# Antibody substitutions against an Asn/Gln amidotransferase domain

The target is an Asn/Gln amidotransferase domain-containing protein from Zingiberales: MKLIVDPAAIEALVDKVLAANPKQLEQYRAGKTRLQGFFAGQVMKESKGKANPLVLNKILGVKLKGES

The starting antibody Fv, numbered sequentially along each chain: VH: QVQLLESGGKLVKPGGSLRLSCAASGFTINDYGMIWIRQAPGKGLEWISYISAYSGKTIYADSLMGRFTISRDNAKNSLYLQMNSLRTEDTAVYYCARVLAPYSDDWPLEGGIPHWGQGTLVTVSS VL: DIVMTQSPLSLPVTPGEPASISCRSSQSLEDEDGQNVLEWYLQKPGQSPQLLIYLLDIRDSGVPDRFSGSGSGTDFTLKISRVEAEDAGVYYCMQTLEFPNTFGGGTKVEIK

Every structure and binding effect described here comes from computation rather than experiment.

## 1. Heavy-chain Y103E

Y103, in CDR-H3, has no steady target contact. With glutamate there, would the complex be more or less stable?

Prediction: About equally stable. E103 grazes target N57 and the pose shifts, gaining contacts around target P53 and L54 while losing others, which may cancel out. The starting design remains the running best.

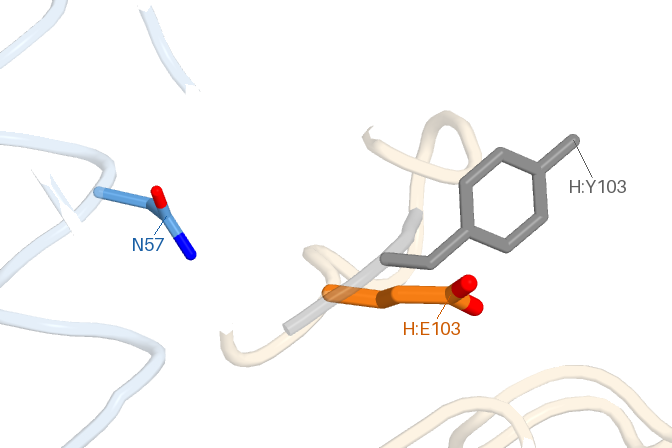
Heavy-chain Y103E near target N57, the old binder overlaid on the new pose, with the old side chain gray, the new orange and target residues blue. Throughout, dashed lines are the polar contacts of just the one model drawn; the text counts only contacts that most of the models share.

## 2. Heavy-chain W107D + light-chain Q35K

W107 rests against target A40, L56 and N57, while Q35 hydrogen-bonds to target T33 and R34. Does this mutant bind more tightly than the running best?

Prediction: No, less tightly. No reliable pose emerges. Losing the aromatic surface or the hydrogen-bonding amide could be responsible.

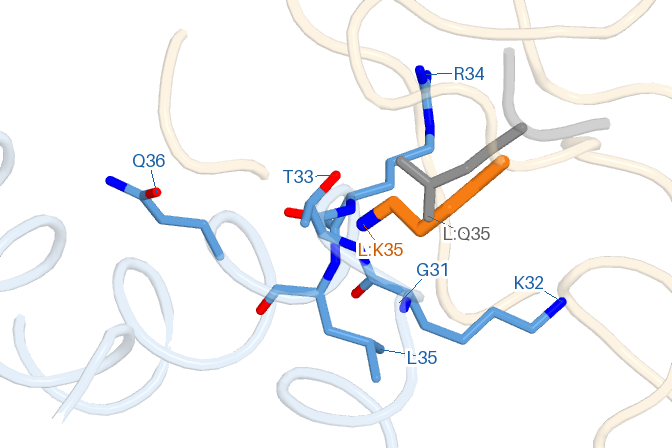
Light-chain Q35K beside target G31 through Q36, overlaid on the earlier design's pose.

## 3. Light-chain L55V

L55, in CDR-L2, touches target K32, R34 and L35, and its backbone hydrogen-bonds to K32. How does valine fare?

Prediction: It fares far better and becomes the running best. V55 keeps the hydrogen bond and the R34 contact. The pose shifts: heavy-chain D31 and P102 reach target P53, heavy-chain Y103 meets target L54, and heavy-chain E110 loses its salt bridge to R34. The shorter side chain may let the antibody settle into a better overall fit.

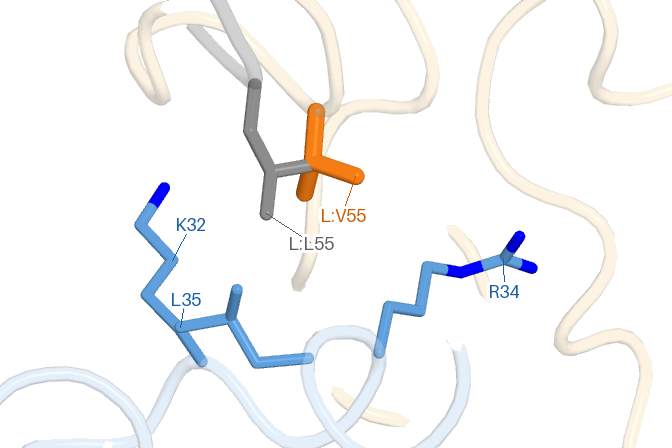
Light-chain L55V beside target K32, R34 and L35.

## 4. Heavy-chain Y103F + light-chain D31E

Y103 now lies against target L54, its backbone hydrogen-bonded to target N57. D31 forms a salt bridge with target R34. Is this mutant going to bind worse?

Prediction: Yes, far worse. Its placement on the target becomes uncertain. One substitution removes a hydroxyl and the other lengthens an acid, and this pairing cannot separate their effects.

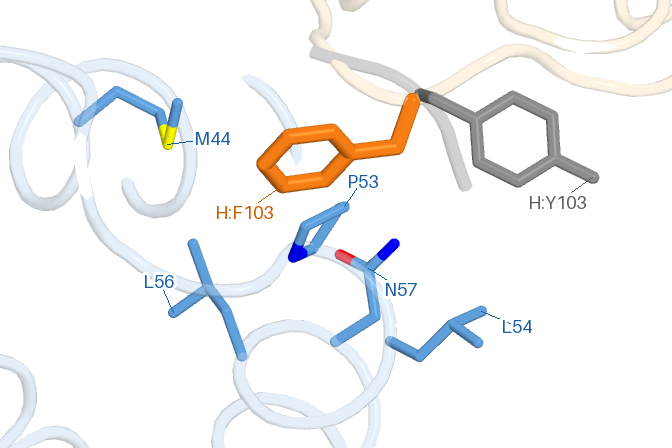
Heavy-chain Y103F with target M44, P53, L54, L56 and N57.

## 5. Light-chain S61F

S61 brushes target F38. For binding, is phenylalanine an upgrade or a downgrade?

Prediction: A downgrade. F61 finds no lasting contact, and heavy-chain L100 loses its hold on F38. The bulky ring may disturb that nearby packing while adding none of its own.

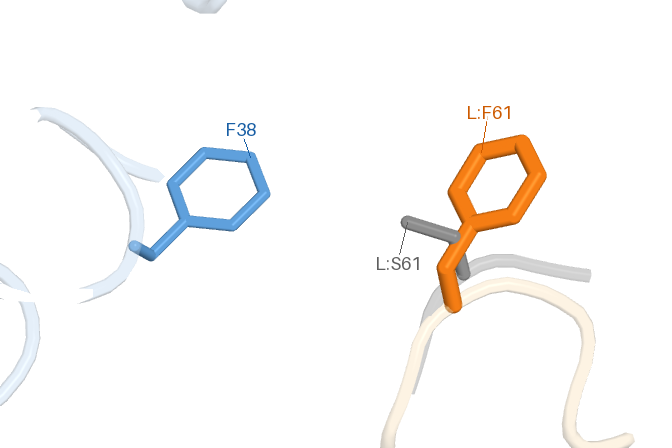
Light-chain S61F near target F38.

## 6. Heavy-chain Y32G

Y32, in CDR-H1, only skims target M44. With glycine there, would the complex be more or less stable?

Prediction: Far less stable. The model finds no dependable pose. So light a contact hardly explains this; the ring may support the neighbouring loops, and glycine could also loosen the backbone.

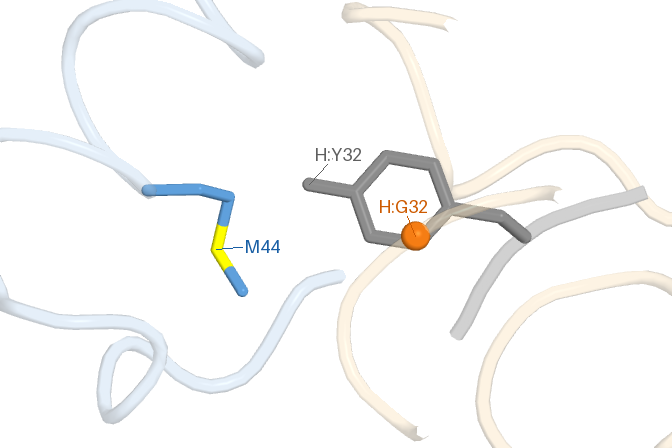
Heavy-chain Y32G near target M44.

## 7. Heavy-chain Y103S

Y103 contacts target L54 and, through its backbone, N57. Does the serine mutant bind more tightly?

Prediction: No, less tightly. S103 only grazes target P53, L54 and N57, and heavy-chain L100 leaves target F38. The ring probably earns its place by covering L54. Glutamate was tolerated earlier, but before tyrosine had that contact to lose.

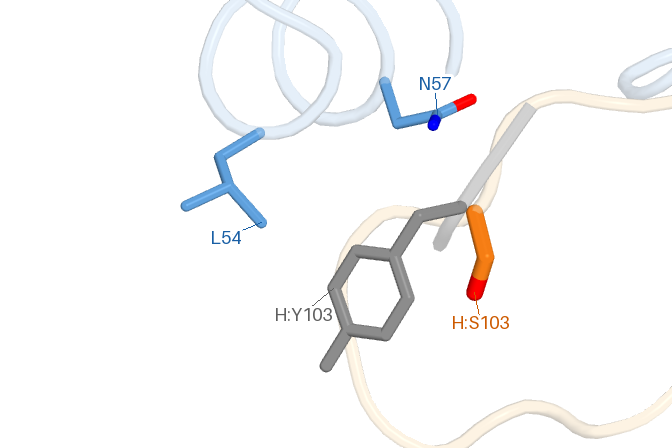
Heavy-chain Y103S beside target L54 and N57.

## 8. Light-chain Y54L

This framework tyrosine lightly touches target L35 and F38. How does leucine compare?

Prediction: It fares far worse. The complex has no well-defined arrangement. The slight contacts explain little, though the flat ring may brace surrounding loops in a way branched leucine cannot.

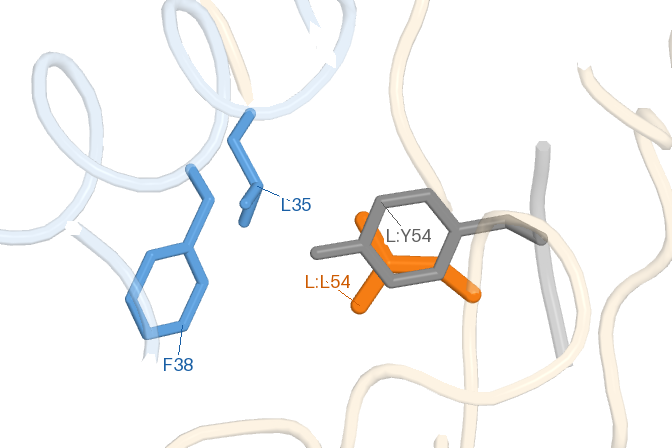
Light-chain Y54L near target L35 and F38.

## 9. Heavy-chain L100I + D105N

In CDR-H3, L100 sits against target F38 and D105 against target L54. Is this mutant going to bind worse?

Prediction: Yes, far worse. I100 merely brushes target G37 and G41, and N105 makes no steady contact. Altered branching or lost charge may reshape the loop, but neither can be blamed individually.

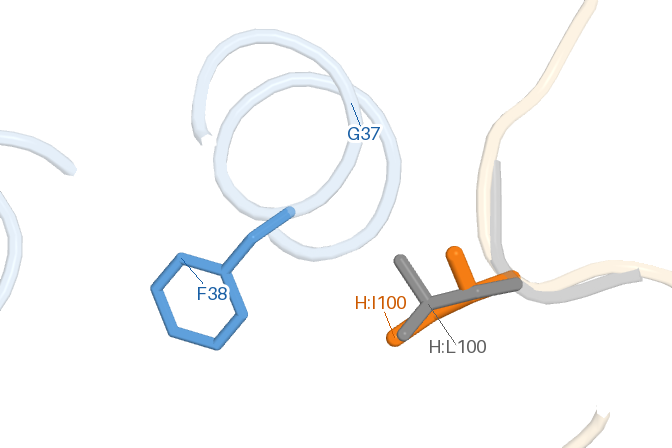
Heavy-chain L100I beside target G37 and F38.

## 10. Light-chain Q35K

Q35 touches target K32 and R34, hydrogen-bonding to T33 and to the backbone of T33 and R34. Is lysine, on its own, an upgrade or a downgrade?

Prediction: A large downgrade. No trustworthy pose is found. Glutamine both donates and accepts hydrogen bonds, whereas lysine only donates and brings positive charge to an already basic patch. That probably contributed in mutant 2 too.

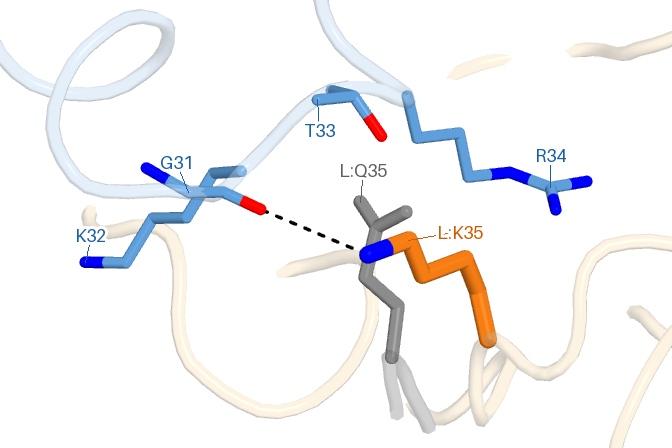
Light-chain Q35K beside target G31, K32, T33 and R34.

## 11. Light-chain D31E

D31, in CDR-L1, pairs with the charge of target R34. With glutamate as the only substitution, would the complex be more or less stable?

Prediction: Far less stable. The pose is unresolved. Since the charge is unchanged, the salt bridge or its loop seems to need aspartate's shorter reach. This could account for mutant 4, leaving the effect of heavy-chain Y103F unknown.

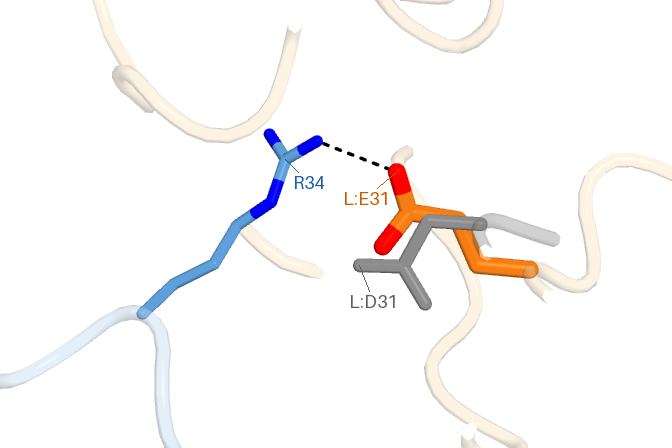
Light-chain D31E beside target R34.

## 12. Heavy-chain P108R + light-chain L97F

P108 just reaches target R34, while L97, in CDR-L3, has no steady target contact. Does this mutant bind more tightly?

Prediction: Yes, more tightly, and both substitutions join the running best. R108 lies against R34 and hydrogen-bonds to it through its own backbone, despite their like charges. Replacing proline frees a backbone NH and relaxes the loop, which may help. F97 stays off the target but could act indirectly, so the credit remains undivided.

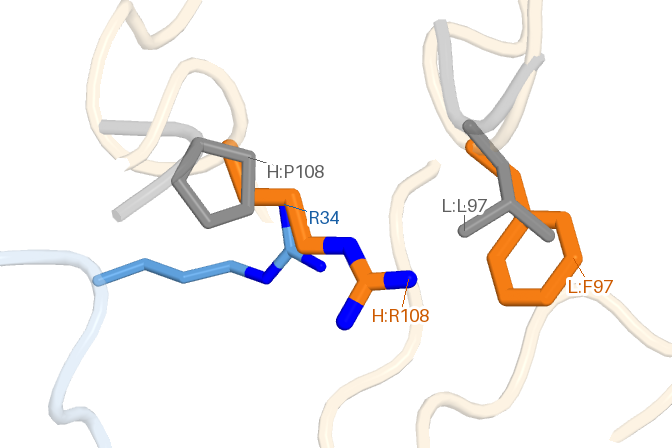
Heavy-chain P108R + light-chain L97F, with target R34.

## 13. Heavy-chain D31Y + Y32W

D31 skims target M44, G49 and P53, and Y32 skims M44. How do two larger side chains fare?

Prediction: They fare far worse. Y31 settles against P53, W32 against M44, and light-chain S61 hydrogen-bonds to target Q42, but heavy-chain L100 loses target F38. The added bulk may pull the antibody from a better position, though either substitution could be the cause.

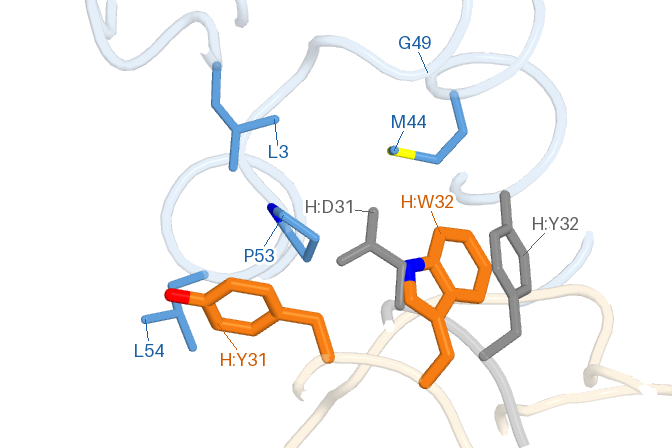
Heavy-chain D31Y + Y32W with target L3, M44, G49, P53 and L54.

## 14. Heavy-chain P102R

P102 nestles among target A40, M44 and P53. Is the arginine mutant going to bind worse?

Prediction: Yes, far worse. No convincing pose remains. A long, charged side chain probably suits this compact nonpolar site poorly, and the loop also loses proline's rigidity.

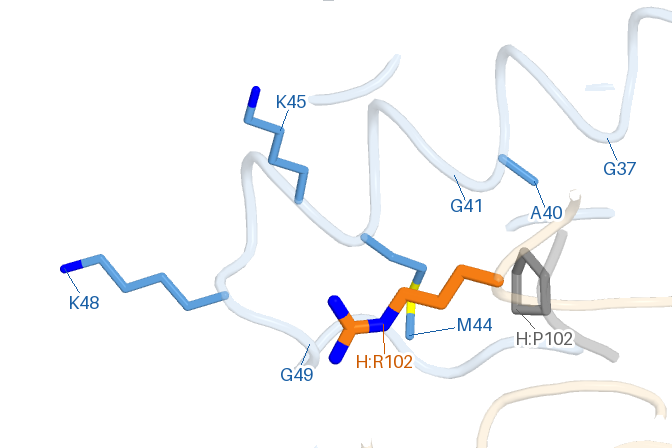
Heavy-chain P102R with target G37, A40, G41, M44, K45, K48 and G49.

## 15. Heavy-chain R108D + light-chain V55I

R108 and V55 both touch target R34, and their backbones hydrogen-bond to target R34 and K32 respectively. Is this pair an upgrade or a downgrade?

Prediction: A downgrade. Both hydrogen bonds survive, D108 adds a salt bridge to R34, and I55 reaches target L35, so the contacts do not explain the loss. Isoleucine may restore the bulk that leucine had, but its effect is not isolated.

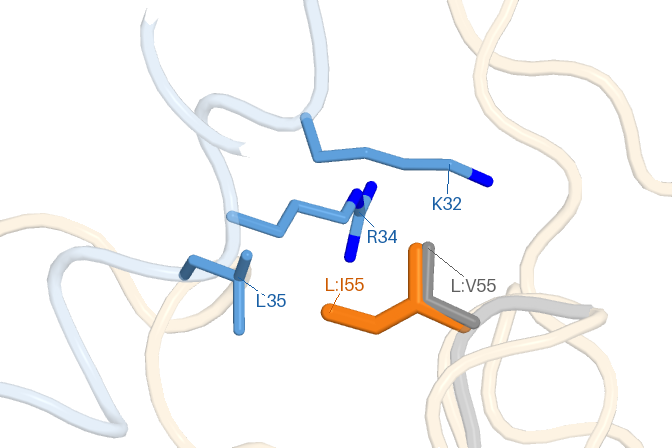
Light-chain V55I beside target K32, R34 and L35.

## 16. Heavy-chain R108F + light-chain L56I

R108 lies along target R34, and L56 grazes target K32. With these substitutions, would the complex be more or less stable?

Prediction: Far less stable. The antibody has no clear placement. A rigid ring may fit poorly beside R34, or isoleucine may distort CDR-L2; the two cannot be told apart.

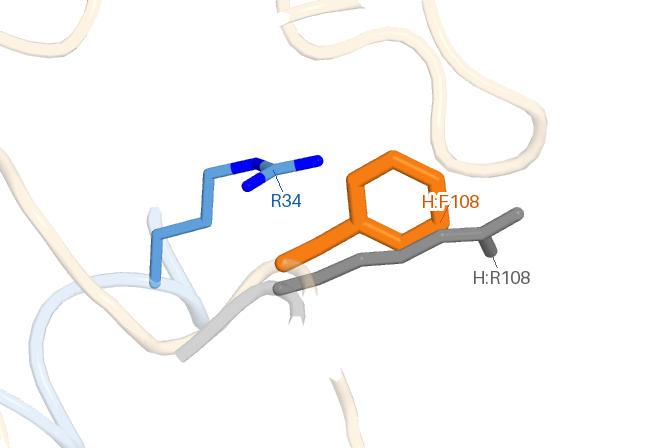
Heavy-chain R108F beside target R34.

## What this target wants

The best design carries heavy-chain P108R + light-chain L55V + light-chain L97F, has a confidently modelled interface, and is predicted to bind far better than the start: VH: QVQLLESGGKLVKPGGSLRLSCAASGFTINDYGMIWIRQAPGKGLEWISYISAYSGKTIYADSLMGRFTISRDNAKNSLYLQMNSLRTEDTAVYYCARVLAPYSDDWRLEGGIPHWGQGTLVTVSS VL: DIVMTQSPLSLPVTPGEPASISCRSSQSLEDEDGQNVLEWYLQKPGQSPQLLIYVLDIRDSGVPDRFSGSGSGTDFTLKISRVEAEDAGVYYCMQTFEFPNTFGGGTKVEIK

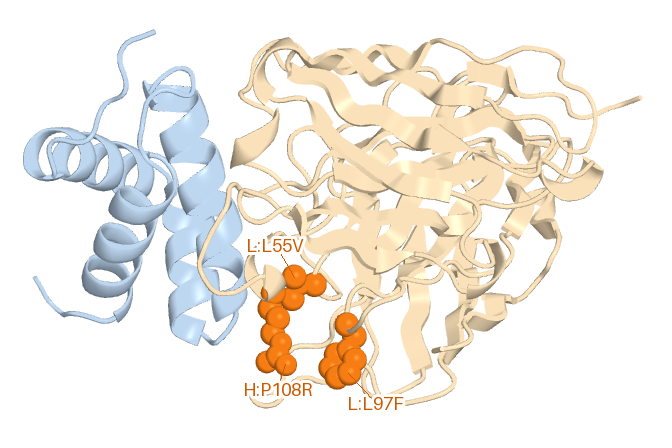
The final complex, with the target pale blue, the binder pale orange and substituted side chains as orange spheres.

Around target K32, T33 and R34, the predictions favor a short acid at light-chain 31, glutamine's amide at light-chain 35 and compact valine at light-chain 55. Light-chain D57 also pairs with K32, though it is never varied. Heavy-chain R108 is favored alongside light-chain F97, without separate evidence for either.

Along the target's helices, they favor heavy-chain L100 against F38, small nonpolar P102 among A40, M44 and P53, and aromatic Y103 over L54. Several mutants predicted to be weaker share the loss of the F38 contact. Tyrosines at heavy-chain 32 and light-chain 54 appear worth keeping despite their slight contacts.

The predictions disfavor positive charge at light-chain 35 or heavy-chain 102, a longer acid at light-chain 31, and added bulk at light-chain 61 or across heavy-chain 31 and 32. Extra contacts, even a salt bridge, do not ensure better predicted binding.